A tryptophan flanked by phenylalanine and leucine side chains marks the site examined here on PlyP35, a protein of Listeria phage P35. The binder was a helical miniprotein of 68 residues.

Target sequence: HMMENINIVIKDVGYFQDKPQFLNSKSVRQWKHGTKVKLTKHNSHWYTGVVKDGNKSVRGYIYHSMAKVTSKNSDGSVNATINAHAFCWDNKKLNGGDFINLKRGFKGITHPASDGFYPLYFASRKKTFYIPRYMFDIKG

Starting binder: MSIKFYKKASSEERSDQLISLGMLYNAFKFAGNTKQADIAKKSMSEIADVAKEKGDDETYKKAMKVLN

Predicted complex (target, then binder):
Amino acid sequence: HMMENINIVIKDVGYFQDKPQFLNSKSVRQWKHGTKVKLTKHNSHWYTGVVKDGNKSVRGYIYHSMAKVTSKNSDGSVNATINAHAFCWDNKKLNGGDFINLKRGFKGITHPASDGFYPLYFASRKKTFYIPRYMFDIKG
Amino acid sequence: MSIKFYKKASSEERSDQLISLGMLYNAFKFAGNTKQADIAKKSMSEIADVAKEKGDDETYKKAMKVLN
Repeated sequence: HMMENINIVIKDVGYFQDKPQFLNSKSVRQWKHGTKVKLTKHNSHWYTGVVKDGNKSVRGYIYHSMAKVTSKNSDGSVNATINAHAFCWDNKKLNGGDFINLKRGFKGITHPASDGFYPLYFASRKKTFYIPRYMFDIKG
Repeated sequence: MSIKFYKKASSEERSDQLISLGMLYNAFKFAGNTKQADIAKKSMSEIADVAKEKGDDETYKKAMKVLN
């Protein structure tokens, strides 16, 4: 049987957490590439900001590398655009193997995958890397 | 063996992997993929352990600041 080809395009997303930490926190927003946000520096690792959730305001935190600062405001806040990168790994265990950063718009061909890790072959490396489903859109 | 890889990695490589796994953890939790989230969490903890063992203070301090 010939494996079905799936045309994909890489997307970037940022995760806006209810605490300034990766573990033991909840994502209150998933922001796609290009989302414009107003943030304030919380510390050297996290920006913080406020978003509306219905009629209430919710404070959240986003890791600084997920946001590109576009301008600074006189009150010390920054205007930023979400610009997180996608990643693929040379193994499905996520255990410290080699990986490649993939920029938004990268186009590839993969195959159906039941374990959630989609293969991408890189001829330049003569090696297959694996990307989780949430990091790409299927074209067509 | 993830610990073996992290022991051979540079401080910069350990730090980059820590942050990448943190982003993946958030993504997997958001998607409800608890199995993959748990794997990412374990790998982040292993990075912190190796950083402490190797005297990689910058990566260790970063881990303590960003994980919990």

Every structure and outcome below came from prediction, and no affinity was measured. In the starting model, binder helix 2 lay across target Tyr15, Phe22, Phe87, Trp89 and Leu94, with further contacts from the other helices and the tail. Each variant was compared with the template, the best design at that point. Swapped residues are always the binder's, and the target's are labelled as such.

## Variant 1

Leu24 was swapped to Val and Val66 to Leu. Leu24 had rested on target Trp89, Leu94 and Met135, while Val66 had met target His45 and Phe22, pairing backbones with the latter. The predicted interaction was weakened. The binder could not be placed reliably, so neither swap could be singled out.

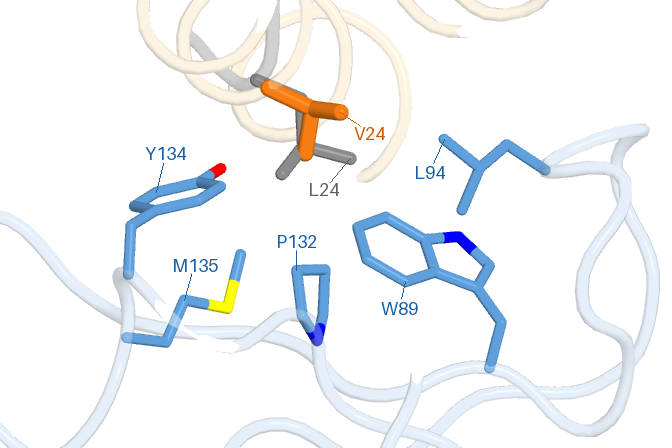
Leu24 to Val beside target Trp89, Leu94 and Met135, with the old side chain gray, the new one orange and target residues blue. Here and below, any dashes link polar atoms that lie close in one sampled model; the text goes by what most predictions agree on, which may be fewer bonds.

## Variant 2

Leu21 to Tyr accompanied Phe30 to Leu. Leu21 had grazed target Leu94, and Phe30 had covered target Tyr15, Ser27 and Gln30. The variant was predicted to bind less avidly than the template. Its position was too uncertain for contacts to explain why.

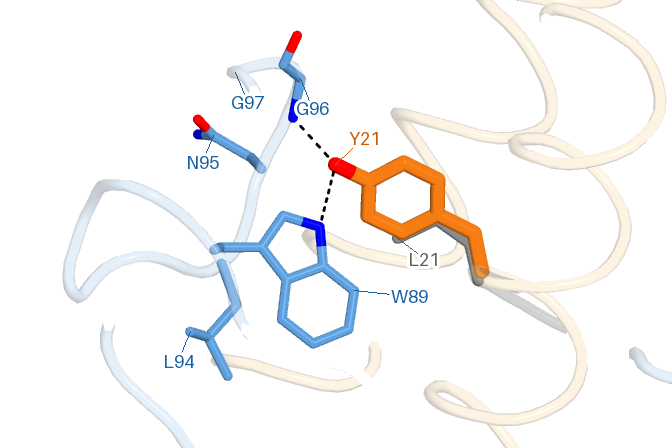
Leu21 to Tyr near target Trp89 and Leu94 through Gly97.

## Variant 3

Phe5, which lay against target Gly96 and Gly97, was swapped to Tyr, and Lys41, which leaned on target Leu23, to Trp. This binder underperformed the template in the prediction. No dependable complex emerged, though the added bulk may have been hard to accommodate.

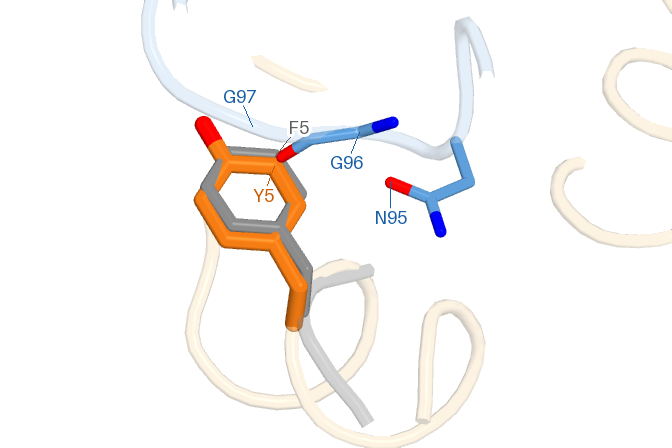
Phe5 to Tyr, overlaid on the template's pose, with target Asn95, Gly96 and Gly97.

## Variant 4

The swaps were Tyr6 to Gln and Lys65 to Arg. Tyr6 had touched target Gly96 and hydrogen-bonded to its backbone, while Lys65 had skimmed target Pro20, His45 and Trp46. The modelled interaction was preserved, and the template stayed unchanged. Gln6 scarcely reached target Gly96, but Arg65 settled against target His45, so losses and gains may have cancelled.

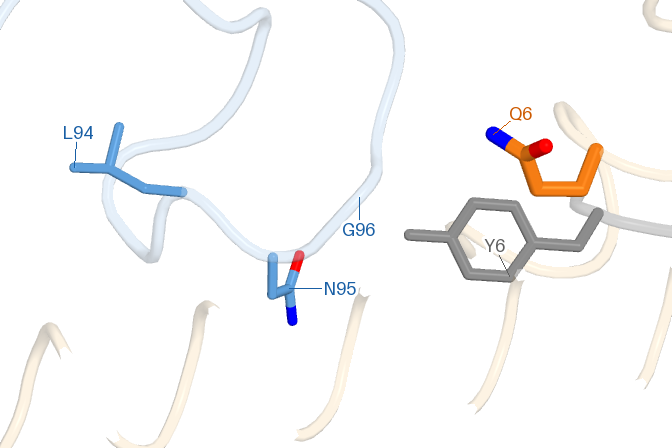
Tyr6 to Gln beside target Leu94, Asn95 and Gly96.

## Variant 5

Ser20 to Gln, Lys41 to Tyr and Ser43 to Leu came together. The old residues had, respectively, touched target Phe87, touched target Leu23 and hydrogen-bonded to the backbone of target Leu94. Binding was expected to be less avid than the template's. The model gave no trustworthy placement, although a leucine side chain could not have kept the serine's hydrogen bond.

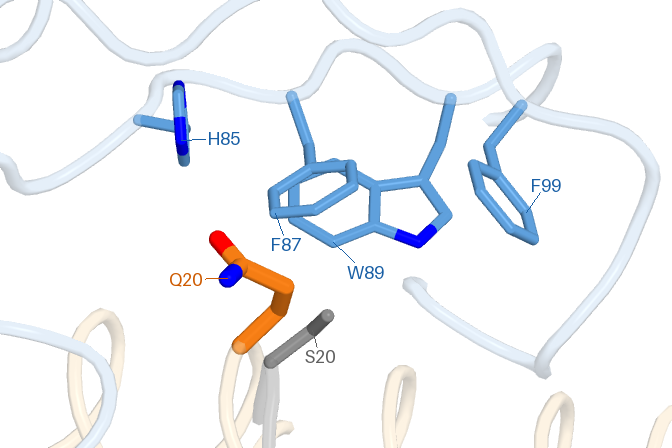
Ser20 to Gln among target His85, Phe87, Trp89 and Phe99.

## Variant 6

This variant combined Phe5 to Leu, Met23 to Leu and Ala27 to Pro. Phe5 had covered target Gly96 and Gly97, Met23 had reached target Phe22, Met66 and Phe87, and Ala27 had met target Tyr15. The binder fell short of the template in the computation. Its pose was unresolved; proline, lacking a backbone NH, may have disturbed helix 2.

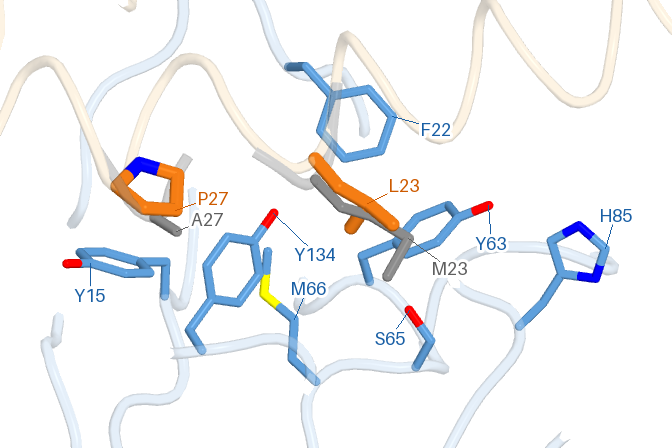
Met23 to Leu and Ala27 to Pro near target Tyr15, Phe22, Tyr63 and Met66.

## Variant 7

Asp16 was swapped to Lys, Phe30 to Asn and Lys65 to Glu. Asp16 had lacked a consistent partner, Phe30 had lain on target Tyr15, Ser27 and Gln30, and Lys65 had only brushed target His45 and its neighbours. The predicted interaction was strengthened, and this variant became the template.

Asn30 hydrogen-bonded to target Ser27 and Gln30, Glu65 did so to target His45, and Lys16 grazed target Phe99. Pairing polar side chains with these polar partners probably outweighed the loss of a bond from binder Gln17 to the backbone of target Gly97.

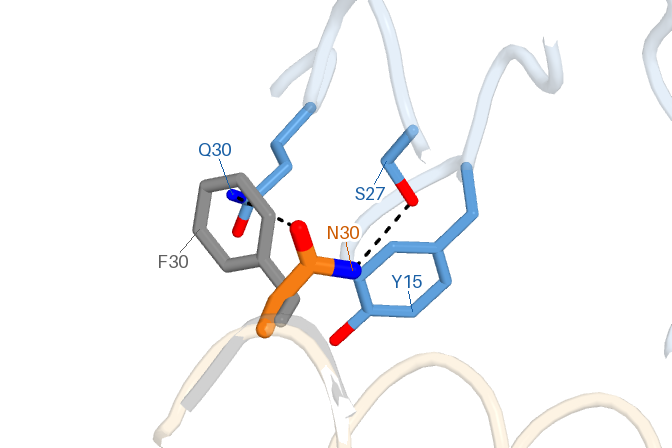
Phe30 to Asn with target Tyr15, Ser27 and Gln30.

## Variant 8

Tyr6 to Phe was paired with Lys62 to Leu. Tyr6 had hydrogen-bonded to the backbone of target Gly96, and Lys62 had rested on target His45. The binder outperformed the template in the prediction and replaced it. Phe6 lay against target Asn95 and Gly96, Leu62 made only glancing contacts, and binder Phe28 gained target Phe117. The tyrosine hydroxyl thus seemed dispensable, though either swap could have supplied the gain.

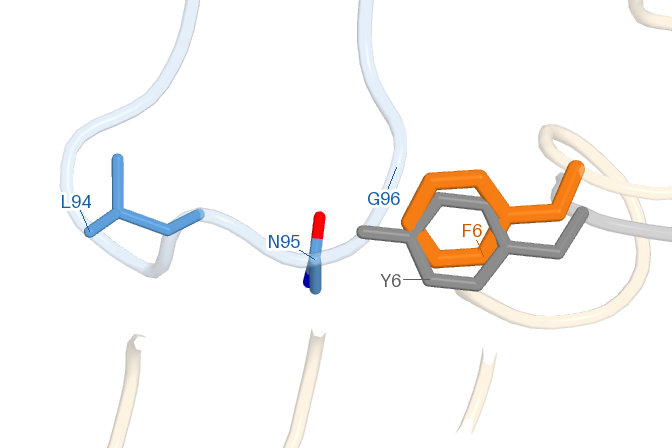
Tyr6 to Phe beside target Leu94, Asn95 and Gly96.

## Variant 9

Ser43, bonded to the backbone of target Leu94, was swapped to Gln, and Val66, seated on target Phe22 and His45, to Leu. The variant was predicted to bind far less avidly than the template. No reliable arrangement was found. Both positions lay close to target backbone, where these longer side chains may not have fitted.

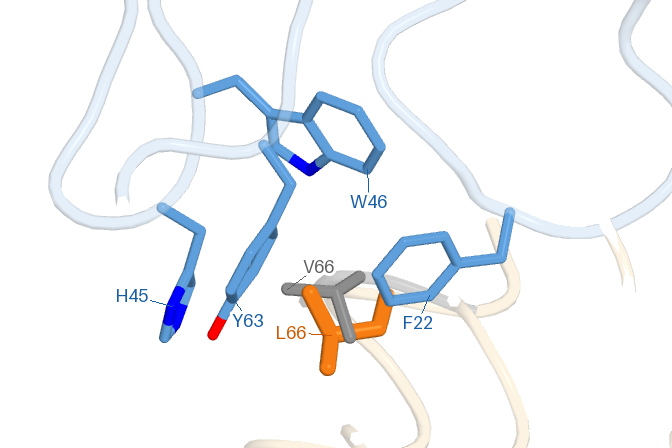
Val66 to Leu among target Phe22, His45, Trp46 and Tyr63.

## Variant 10

The swaps were Ser2 to Tyr, Leu24 to Met and Ser43 to Leu. Ser2 had touched target Asn95, and Ser43 had bonded to the target backbone. Leu24 had occupied a hydrophobic patch formed by target Trp89, Leu94, Pro132 and Tyr134. The computed interaction was greatly weakened.

Met24 lay instead on target Pro132 and Met135, while Tyr2 and Leu43 merely brushed target Trp89. The hydrogen bond at position 43 vanished, as did much of helix 1's contact with target Asn95 through Gly97, and each loss may have contributed.

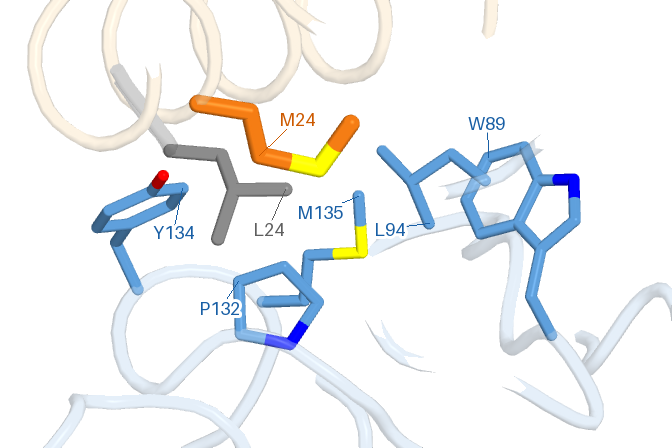
Leu24 to Met with target Trp89, Leu94, Pro132 and Met135.

## Variant 11

Phe5 to Ala came with Leu24 to Phe. Phe5 had spanned target Gly96 and Gly97, and Leu24 had sat in the hydrophobic patch. This binder was predicted to underperform the template. Ala5 kept only target Gly96, whereas Phe24 met target Phe87, Trp89, Leu94 and Met135. Either the new ring fitted less well than its contacts suggested, or it may have failed to offset the ring lost from helix 1.

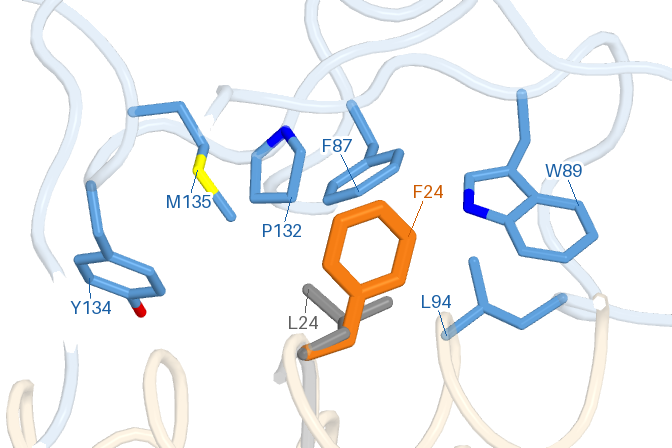
Leu24 to Phe among target Phe87, Trp89, Leu94 and Met135.

## Variant 12

Ile19 was swapped to Ala, Leu24 to Gln and Leu67 to Met. Ile19 had touched target Phe22 and Tyr63, Leu24 had filled the patch, and Leu67 had paired backbones with target Phe22 and Leu23. The modelled interaction was weakened. Ala19 kept its partners, but Gln24 rested only on target Met135, and Met67 lost the backbone pairing. A polar amide probably suited the patch poorly, and the looser tail may have added to the cost.

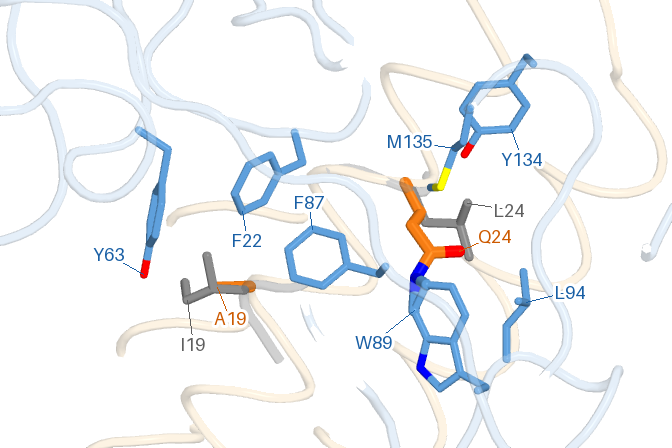
Leu24 to Gln and Ile19 to Ala with target Phe22, Tyr63, Trp89 and Met135.

## Variant 13

This variant carried Phe6 to Ser, Leu24 to Thr and Leu62 to Phe. Phe6 had lain on target Asn95 and Gly96, Leu24 on the patch, and Leu62 lightly against target His45 and Tyr63. Binding was expected to be much less avid than the template's.

Thr24 hydrogen-bonded to target Tyr134 and Phe62 pressed closer to its partners, while Ser6 hardly reached the target. The new contacts apparently did not repay the nonpolar packing given up.

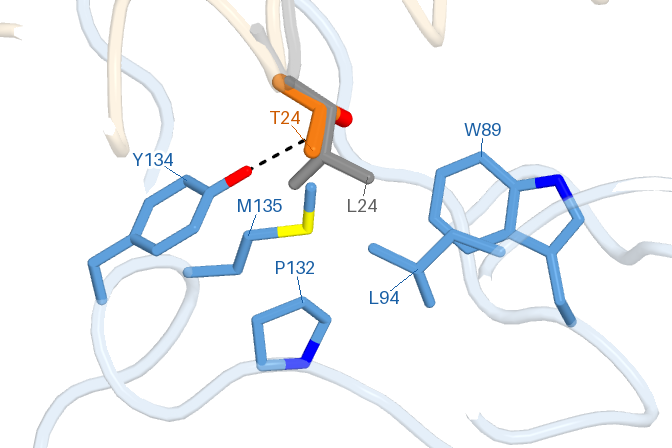
Leu24 to Thr near target Trp89, Leu94 and Tyr134.

## Variant 14

Phe6 to Tyr, Leu24 to Ala and Leu67 to Gln were combined. The old residues had engaged target Asn95 and Gly96, the patch, and target Phe22 and Leu23, respectively. The binder fell far below the template in the prediction. Its placement was uncertain, but alanine was probably too small to cover the patch.

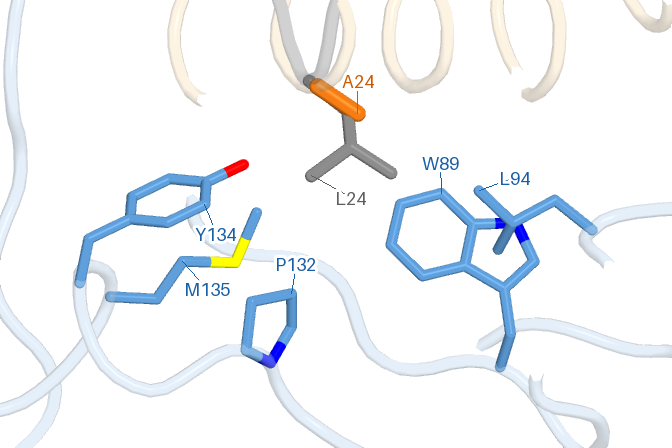
Leu24 to Ala, overlaid on the template's pose, with target Trp89, Leu94, Pro132 and Tyr134.

## Variant 15

The swaps were Phe5 to Leu, Gln17 to Met and Asn30 to Phe. Phe5 had covered target Gly96 and Gly97, Gln17 had touched target Phe99, and Asn30 had hydrogen-bonded to target Ser27 and Gln30. The predicted interaction was sharply weakened. Leu5 kept its partners, Met17 made only faint contacts, and Phe30 packed without hydrogen bonds. This agreed with variant 7 in suggesting a preference for asparagine at position 30, though neither variant isolated it.

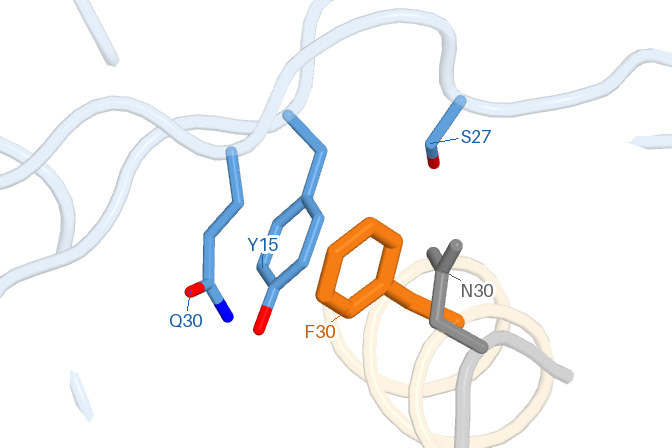
Asn30 to Phe with target Tyr15, Ser27 and Gln30.

## Variant 16

Ala27, which touched target Tyr15 and Tyr134, was swapped to Gly, and Ser43, bonded to the backbone of target Leu94, to Asn. The variant was predicted to bind far more avidly than the template and took its place.

Asn43 hydrogen-bonded to the backbones of target Lys93 and Leu94, while Gly27 only skimmed the tyrosines. Asparagine may have had just the reach for this loop, where glutamine was longer and leucine nonpolar. Extra room at position 27 could also have helped.

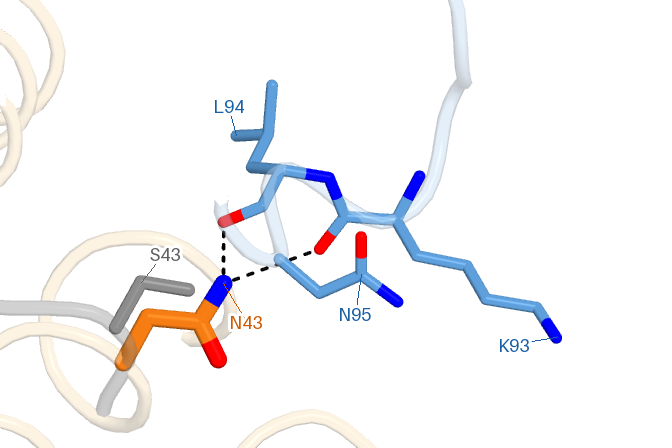
Ser43 to Asn beside target Lys93, Leu94 and Asn95.

## Variant 17

Gln17 to Ala accompanied Glu65 to Pro. Gln17 had rested on target Gly96 and Phe99, and Glu65 had hydrogen-bonded to target His45. The binder underperformed the template by a wide computed margin. Ala17 just brushed target Trp89 and Phe99, and Pro65 left target His45, grazing target Pro20 and Gln21. The lost contacts, perhaps with distortion of helix 4 by proline, offered a likely explanation.

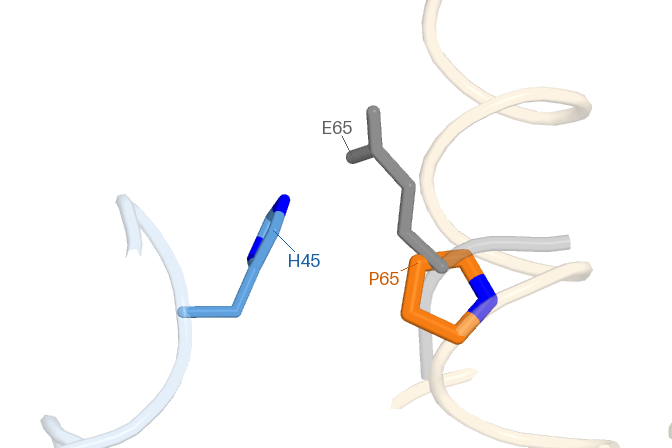
Glu65 to Pro with target His45.

## The resulting design

Variant 16 was the best overall and was predicted to bind far better than the starting design. It carried Tyr6 to Phe, Asp16 to Lys, Ala27 to Gly, Phe30 to Asn, Ser43 to Asn, Lys62 to Leu and Lys65 to Glu.

Final binder: MSIKFFKKASSEERSKQLISLGMLYNGFKNAGNTKQADIAKKNMSEIADVAKEKGDDETYKLAMEVLN

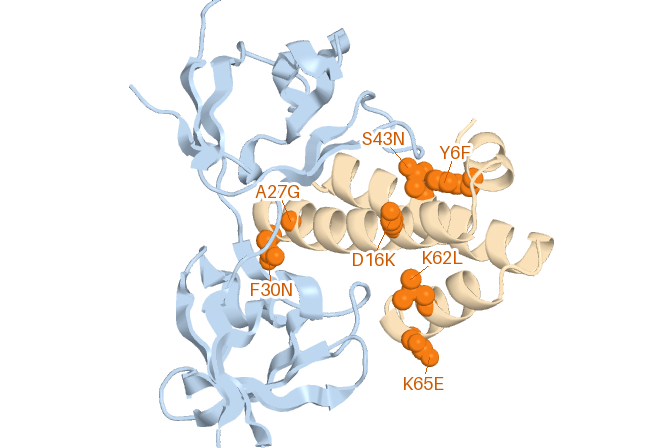
The final complex, with the target pale blue, the binder pale orange and side chains that differ from the start as orange spheres.

## What the predictions favored

Because swaps always came in groups, preferences at single positions remained inferences. The predictions favored a nonpolar centre on helix 2, with Met23 on target Phe22 and Phe87, Leu24 on target Trp89 and Leu94, and Phe28 on target Phe117 and Tyr134. Phenylalanines at positions 5 and 6 lined the target loop from Asn95 to Gly97, while Val66 and Leu67 paired backbones with target Phe22 and Leu23.

Around that centre, they favored polar side chains of suitable reach: Asn30 for target Ser27 and Gln30, Glu65 for target His45, and Asn43, accompanied by Gly27, for the backbone of target Lys93 and Leu94. They disfavored every variant that replaced Leu24, whether with a smaller, larger or polar residue, as well as those that replaced Phe5 or Gln17, enlarged Val66, made Lys41 aromatic or put proline in a helix.